Engineer: A target tyrosine stands out at this site, touched by a tryptophan, a phenylalanine and the tail of our 69-residue minibinder. The target is a DUF1877 domain-containing protein from Paenibacillus.

Its sequence: MGMTGQYLAVTSEVLQSIRSEEVSIHSLETGLDIDKSWQALHYVLCGTIADGEPPLGLIVPMSGSHYIGHLSDMDVFALSPTEVEEALSAVEKITAAELKEQYDFADLLEQGVYPVMEDEDPEAFFEYIYEHFTAIRDFYAKVTAEGKQILFYIF

The starting binder: DDDPNVRRWRFFRFIPVEDFGGMTAEEIFERYKDDPSMRAYRPPVVRIGQNGREYWLHEYRLPYREEDR

Computed backbone of the complex, before any changes:
Amino acid sequence: MGMTGQYLAVTSEVLQSIRSEEVSIHSLETGLDIDKSWQALHYVLCGTIADGEPPLGLIVPMSGSHYIGHLSDMDVFALSPTEVEEALSAVEKITAAELKEQYDFADLLEQGVYPVMEDEDPEAFFEYIYEHFTAIRDFYAKVTAEGKQILFYIF
Amino acid sequence: DDDPNVRRWRFFRFIPVEDFGGMTAEEIFERYKDDPSMRAYRPPVVRIGQNGREYWLHEYRLPYREEDR
């Protein structure tokens, strides 16, 4: 079993119901599951395991300024529709080659970035995180088109 | 004093400042620096959540467990 990063696209009304604990996150279908890629993506984009600066920190949002509390037994982060648009604008032009330039497998190992271990194939692991990066970009484009907010949490 | 035979991944938590009853970052670090399951990586820092509430950003190392992989 591992820890997976999960996104929901929600209206402001649904978000308010979640904040008030009238609705459990567990009762909603996940909008996107990026599996175990969340910490490695945040680190590659931002250079830290948490609290990465916008706009790149908004891709896997794990900062205090987006933290809305411990809800449904999970730490939950939220982005406004404007922040989703900002994140999309920042990454829609990033190519695989550009992301690869920031990718340093030895550093990921040294820094203890989840779920990296010595027996991973560095090329295969890059392809794994890049696939999820593109899934996030596509999801943010959809959410932007709908004018919704994003919740992120690790489950 | 990291044990070279124990692999550790870095994690974090946001914990309300009031849960530590006025402890300083250094006091919190001293309490957790030798914790066998949540070994503190560095002293925590204060962050302000979206709700205006203050939180310790507590970074820690978690021993590798196959079940977490």
């Amino acid at each position: 079993m591992g820890m997976t990063g999960q996104y929901l696209a929600v209206t402001s009304e649904v978000l308010q119901s979640i904040r008030s604990e009238e609705v459990s996150i567990h009762s909603l279908e996940t909008g996107l599951d990026i599996d175990k890629s969340w910490q490695a993506l945040h680190y590659v984009l931002c250079g830290t395991i948490a609290d990465g600066e916008p706009p790149l920190g908004l891709i896997v949002p794990m900062s205090g300024s987006h933290y809305i509390g411990h809800l449904s037994d999970m730490d939950v982060f939220a982005l406004s529709p404007t922040e989703v648009e900002e994140a999309l604008s920042a990454v829609e032009k990033i190519t695989a080659a550009e992301l690869k330039e920031q990718y340093d497998f030895a550093d990921l190992l040294e820094q203890g970035v989840y779920p990296v271990m010595e027996d991973e194939d560095p090329e295969a692991f890059f392809e794994y995180i890049y696939e999820h990066f593109t899934a996030i970009r596509d999801f943010y484009a959809k959410v932007t088109a709908e004018g919704k907010q994003i919740l992120f949490y690790i489950f | 004093d990291d044990d070279p035979n124990v692999r550790r991944w870095r994690f974090f938590r946001f914990i309300p400042v009031e849960d530590f009853g006025g402890m300083t970052a250094e006091e919190i670090f001293e309490r957790y620096k030798d914790d066998p399951s949540m070994r503190a990586y560095r002293p925590p820092v204060v962050r302000i959540g979206q709700n205006g509430r203050e939180y310790w950003l507590h970074e820690y190392r978690l021993p590798y467990r196959e079940e977490d992989r």

Analyst: All the structures and binding effects I describe come from computational prediction, with nothing measured at the bench. Each mutant builds on the current lead and is compared with it.

Engineer: I'm worried that changing the binder's Asp19 to Glu might wreck binding. Should I be?

Analyst: No, it is predicted to leave binding alone. Neither acid makes lasting contact with the target from this loop, and Asp19 stays.

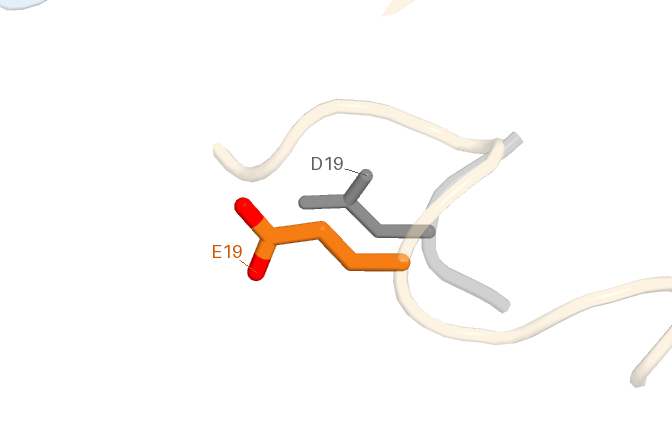
Asp19 to Glu, with the old side chain gray, the new one orange, and no target residue (blue in other close-ups) near enough to draw. These views use one predicted model apiece and draw its polar contacts as dashes; the text goes by what most predictions agree on, which may be fewer bonds.

Engineer: True or false: Tyr55 to Phe changes binding very little.

Analyst: True, as modelled. Either ring rests against the target's Tyr67 from the third strand, so the hydroxyl seems dispensable. The current lead keeps Tyr55.

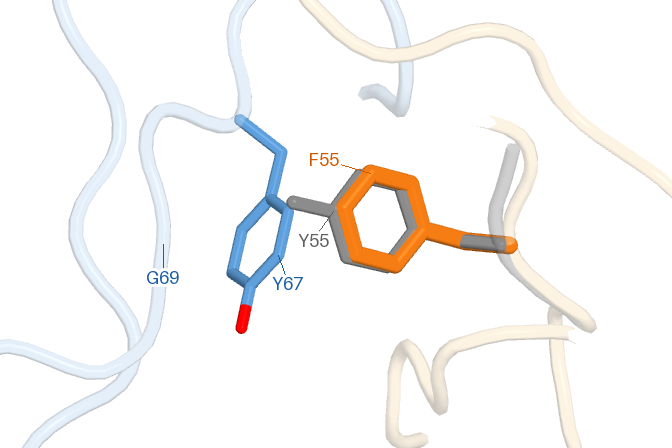
Tyr55 to Phe, beside target Tyr67 and Gly69.

Engineer: Give me a call on Phe12 to Asn: keep, cut, or indifferent?

Analyst: Indifferent; predicted binding is flat, so Phe12 stays. This first-strand ring lies against target Ala50 and Met62, whereas Asn only grazes Ile49 and Ala50. The binder's Glu67 gains a backbone hydrogen bond with target Gly2, which may offset the lost packing.

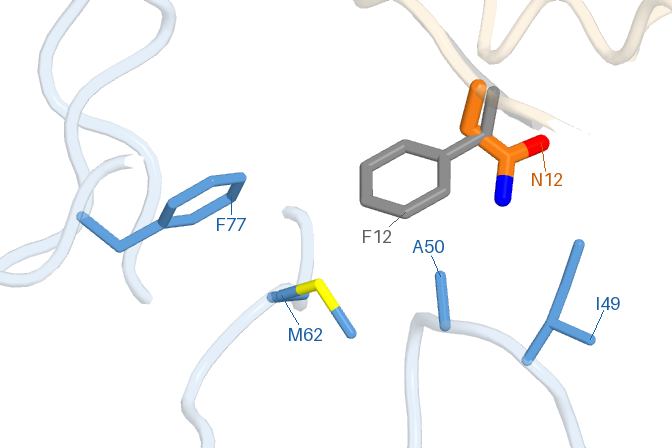
Phe12 to Asn, with target Ile49, Ala50, Met62 and Phe77.

Engineer: Explain how His58 to Tyr changes binding.

Analyst: It boosts predicted binding, and this mutant becomes the current lead. Neither residue steadily touches the target from this third-strand position, so the contacts don't explain the gain.

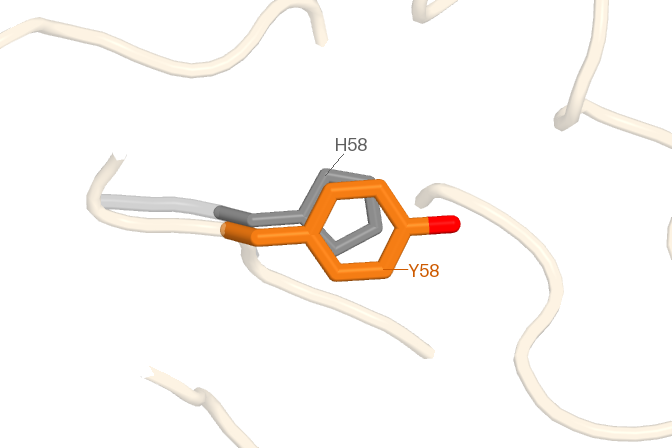
His58 to Tyr, with no target residue close enough to show.

Engineer: Arg8 to Tyr together with Arg47 to Lys would impair recognition of the target. True?

Analyst: Not true; recognition is expected to improve, and both carry forward. On the first strand, Tyr8 only brushes target Gly112, as Arg did. On the second, Lys47 preserves the packing and salt bridge with target Asp51. A new salt bridge joins binder Arg13 to target Asp75 and may help, but neither replacement can be credited alone.

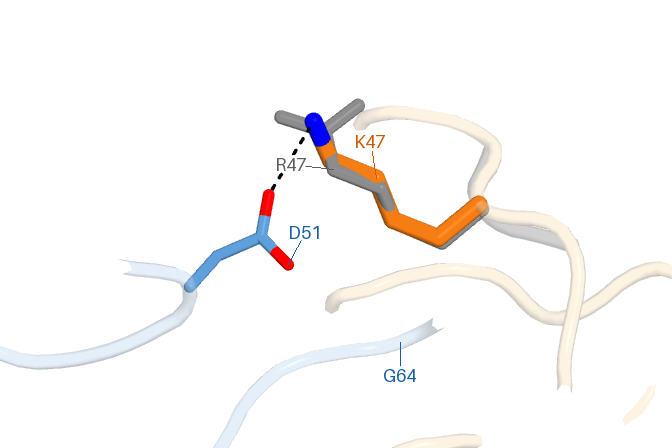
Arg47 to Lys, near target Asp51 and Gly64.

Engineer: True or false: Phe14 to Ser would cost the binder some binding.

Analyst: True, and the predicted loss is large, so Phe14 stays. From the first strand, its ring covers target Ser63, Gly64, Tyr67 and Phe77, while Ser reaches only Tyr67. Binder Phe12 also trades target Met62 for Ile49. A small polar side chain probably leaves this partly aromatic patch unfilled.

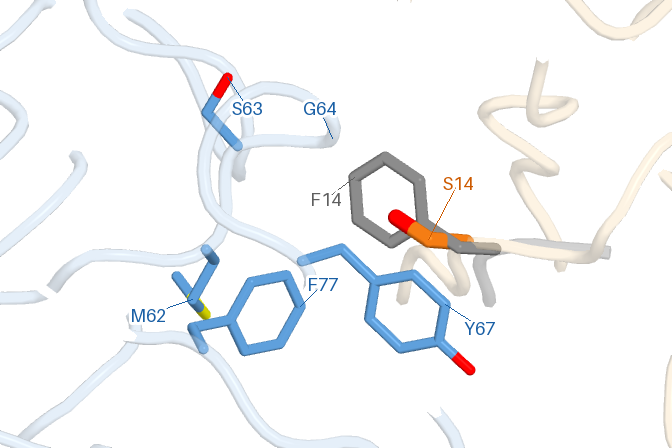
Phe14 to Ser, among target Met62, Ser63, Gly64, Tyr67 and Phe77.

Engineer: Should I worry about Gly49 to Glu combined with Tyr64 to Phe?

Analyst: Yes, binding is predicted to worsen sharply, and both are dropped. Second-strand Gly49 skims target Gly64 and Tyr67, but Glu has no stable contact. The neighboring binder Gln50 loses its hydrogen bonds to target Arg19, Tyr67 and Ala78. Loop residue Phe64 still meets target Met117 but lacks the hydroxyl that bonded to the Val116 backbone. Either replacement, or both, could be responsible.

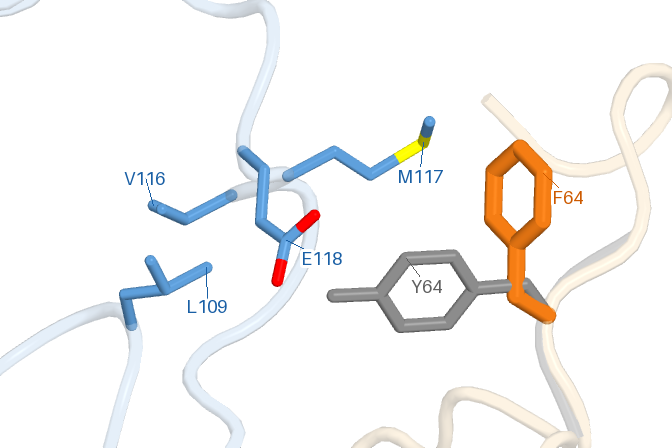
Tyr64 to Phe, with target Leu109, Val116, Met117 and Glu118.

Engineer: True or false: compared with the current lead, Leu57 to Asn makes little difference.

Analyst: False; computed binding deteriorates, so Leu57 remains. This third-strand position exchanges packing against target Asp51 for a hydrogen bond to it. Binder Arg13 also loses its bridge to target Asp75, and binder Gln50 its bond to target Ala78. The new hydrogen bond may not repay the cost of stripping water from polar groups.

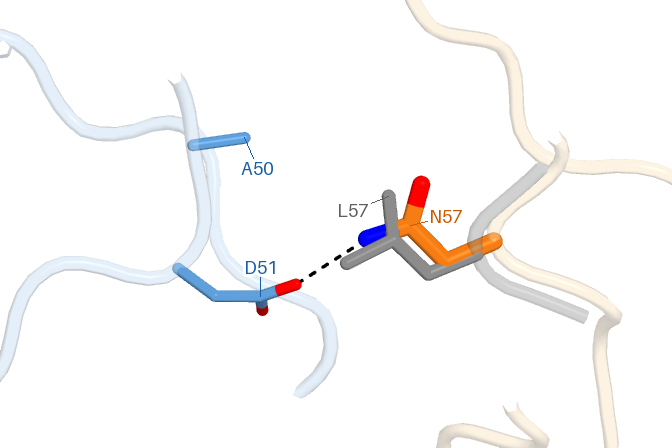
Leu57 to Asn, next to target Ala50 and Asp51.

Engineer: Keep, cut, or indifferent on Phe11 to Met?

Analyst: Keep; modelled binding improves, and Met11 joins the current lead. Both side chains nestle against target Met3, Trp38 and Tyr114 from the first strand, but flexible Met may fit better than a rigid ring. Binder Asp68 now packs against Tyr114 and hydrogen-bonds to it by side chain instead of backbone, though binder Arg13 loses its salt bridge.

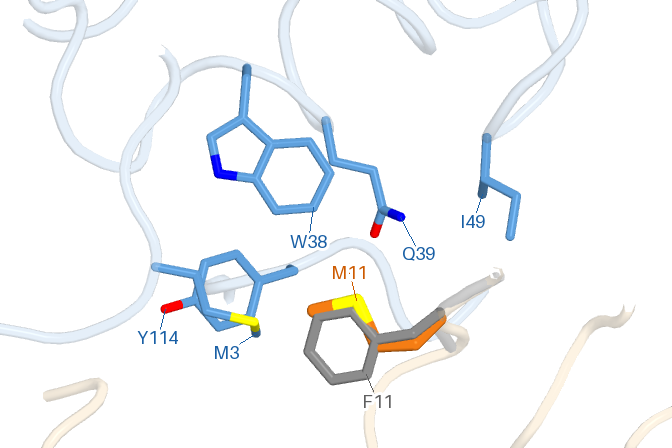
Phe11 to Met, with target residues including Met3, Trp38 and Tyr114.

Engineer: Briefly, what does Leu62 to Ile do to binding?

Analyst: It leaves predicted binding as is. Both isomers make only glancing contact with target Met3 from the third strand, so branching probably matters little. Leu62 stays.

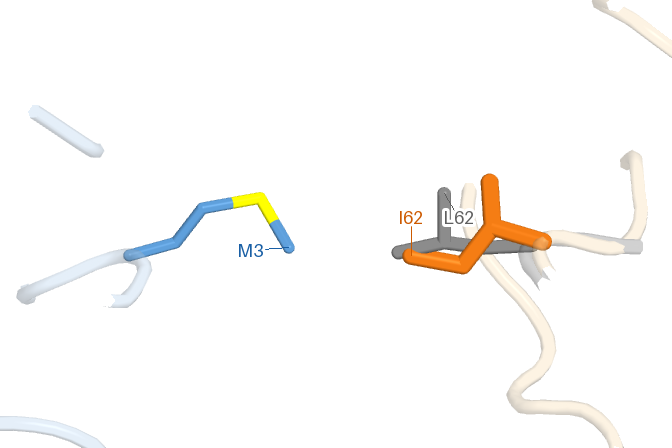
Leu62 to Ile, near target Met3.

Engineer: Arg10 to Glu would impair recognition. Is that true?

Analyst: True, predicted recognition is badly impaired, so Arg10 stays. The first-strand backbone still bonds to target Gln39 and Gly112, and Glu lies against Ile49 and Gly112, but the hydrogen bond to Gln111 disappears. Binder Leu57 and Glu59 also lose their packing against target Asp51 and Ile49, respectively. A negative charge may be unwelcome on this acidic target.

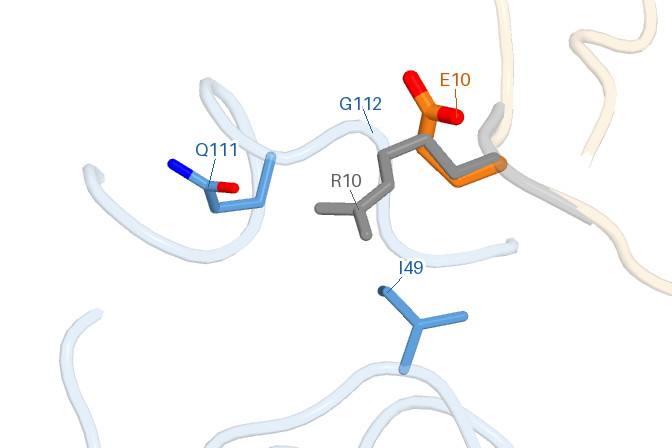
Arg10 to Glu, beside target Ile49, Gln111 and Gly112.

Engineer: True or false: Trp9 to Val plus Tyr55 to Ala would sacrifice some binding.

Analyst: True, much of the predicted binding is lost, and neither is kept. First-strand Trp9 spans the target from Gly112 to Met117, bonding to the Val116 backbone. The binder shifts position, with Val9 against target Met3, Trp38 and Tyr114, and binder Met11 parted from Tyr114. Ala55 no longer reaches target Tyr67. Shrinking both aromatics may remove support for the original placement, but their shares can't be separated.

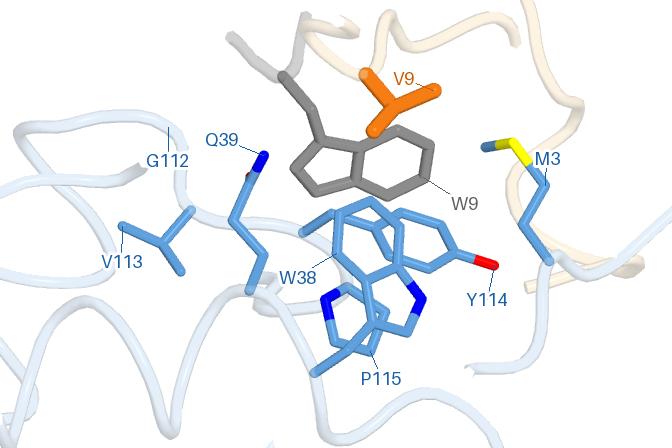
Trp9 to Val, with target residues including Met3, Trp38 and Tyr114.

Engineer: I'm worried about pairing Met11 to Phe with Lys47 to Arg. Should I be?

Analyst: Yes, binding is predicted to worsen, so Met11 and Lys47 remain. Both restored residues keep the same target partners. Binder Arg13 regains its salt bridge, but Asp68 loses its packing and side-chain bond with target Tyr114. The earlier single replacement at position 11 suggests that Phe contributes, while the role of Arg47 is unresolved.

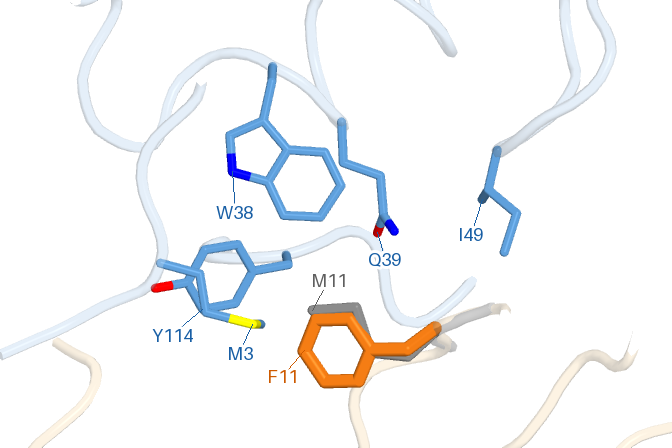
Met11 to Phe, with target residues including Met3, Trp38 and Tyr114.

Engineer: True or false: Lys47 to Leu hardly changes binding.

Analyst: False; modelled binding deteriorates, and Lys47 stays. Leu touches target Asp51 and Gly64 but cannot make the salt bridge to Asp51, and binder Leu57 loses contact there too. Lys and Arg both form that bridge, so positive charge appears useful here.

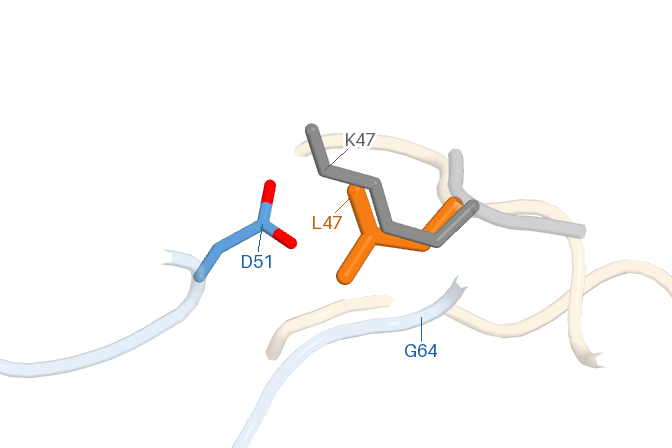
Lys47 to Leu, near target Asp51 and Gly64.

Engineer: What's your call on Arg10 to Glu with Glu67 to Val: keep, cut, or indifferent?

Analyst: Cut both; predicted binding falls steeply. Glu10 again lacks the bond to target Gln111, and here loses Ile49 too. In the binder's tail, Val67 gives up the backbone bond with target Gly2, while binder Met11 separates from target Trp38. Glu10 alone already brings a large predicted loss, so the effect of Val67 is unclear.

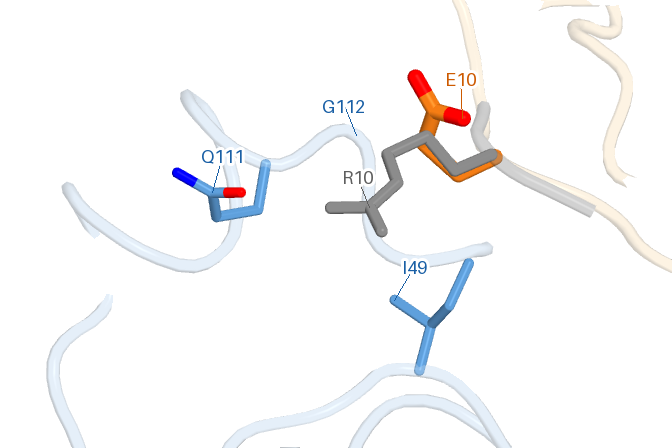
Arg10 to Glu in the double mutant, with target Ile49, Gln111 and Gly112.

Engineer: How does Arg10 to Lys affect binding?

Analyst: It erodes predicted binding, so Arg10 remains. Lys keeps the charge and the hydrogen bonds to target Gln39, Gln111 and Gly112, but leans on Gln111 instead of Ile49. Binder Phe14, Leu57 and Glu59 also lose some packing. Charge alone seems insufficient; arginine's reach and flat tip probably matter too.

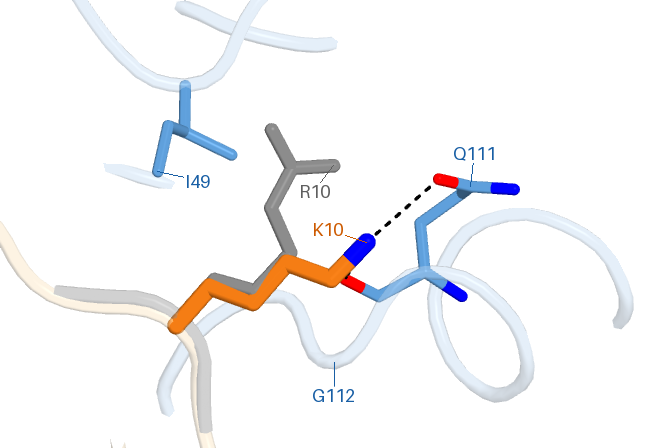
Arg10 to Lys, beside target Ile49, Gln111 and Gly112.

Engineer: Asn51 to Ile would impair recognition of the target. True?

Analyst: True, recognition is expected to suffer, and Asn51 stays. In this loop, Asn lightly touches target Tyr67 and Ile68, whereas Ile grazes Arg19. Such faint contacts don't explain the loss.

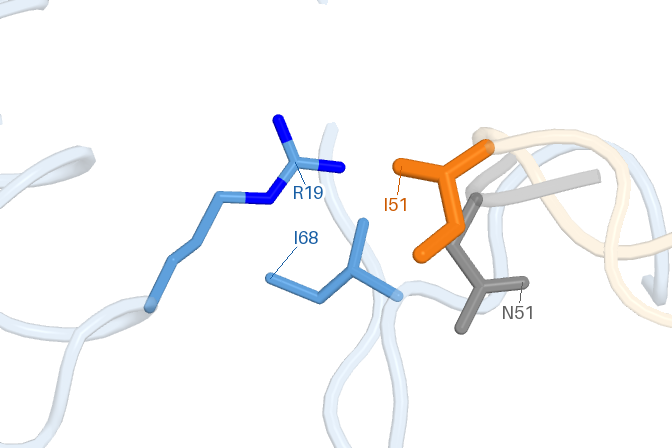
Asn51 to Ile, near target Arg19 and Ile68.

Engineer: True or false: Trp9 to Thr would cost the binder some of its binding.

Analyst: False; predicted binding is retained, though without a gain Trp9 stays. Thr gives up the ring's broad coverage but still meets target Tyr114, and hydrogen-bonds to the backbones of Gly112 and Tyr114. Binder Arg7 takes over bonding to the target's Val116 backbone from Trp9 and Tyr64, leaving its salt bridge with target Glu118. The new bonds may compensate. Similarly sized Val has no hydroxyl, but that mutant also carries Ala55, which clouds the comparison.

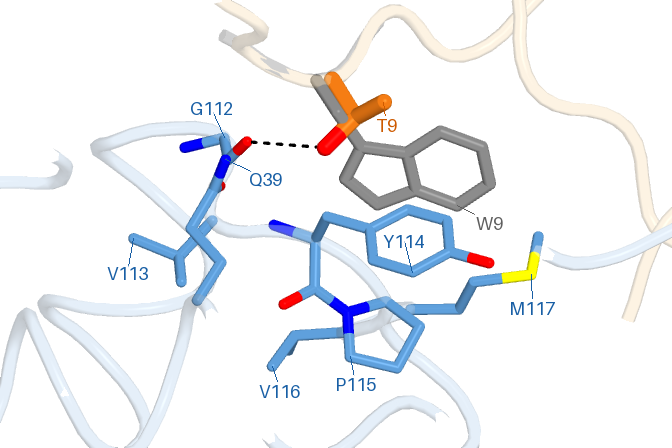
Trp9 to Thr, with target Gln39 and the stretch from Gly112 to Met117.

Engineer: Which design comes out best overall?

Analyst: The one combining Arg8 to Tyr, Phe11 to Met, Arg47 to Lys and His58 to Tyr. It is predicted to bind far better than the start, with a confidently modelled interface.

Its sequence: DDDPNVRYWRMFRFIPVEDFGGMTAEEIFERYKDDPSMRAYRPPVVKIGQNGREYWLYEYRLPYREEDR

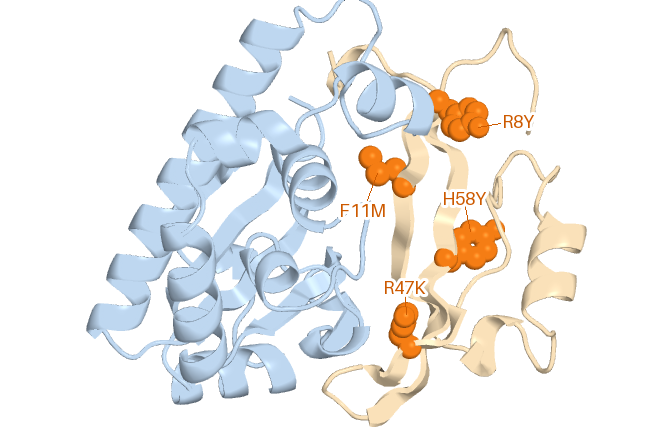
The final complex, with the target pale blue, the binder pale orange, and side chains that differ from the start as orange spheres.

Engineer: So what does this target want from a binder?

Analyst: The predictions favor a first strand that carries much of the interface: Arg10 reaching target Ile49 and Gln111, flexible Met11 against target Met3, Trp38 and Tyr114, and aromatic Phe14 over target Tyr67 and Phe77. Position 9 accepts either broad packing from Trp or hydrogen bonding from Thr. Around target Asp51, they favor a positive charge at binder position 47 and nonpolar Leu57. They also favor Tyr58 and Asn51, for unclear reasons, and Tyr8 with Lys47 as a pair. The hydrogen bonds from binder Gln50 and Tyr64 may be worth preserving, though no mutant isolates their value.

Binder positions 12, 19, 55 and 62 tolerate the single replacements modelled. The predictions argue against Glu or Lys at 10, Ser at 14, Leu at 47, Ile at 51 and Asn at 57, and against pairing Glu49 with Phe64 or Val9 with Ala55.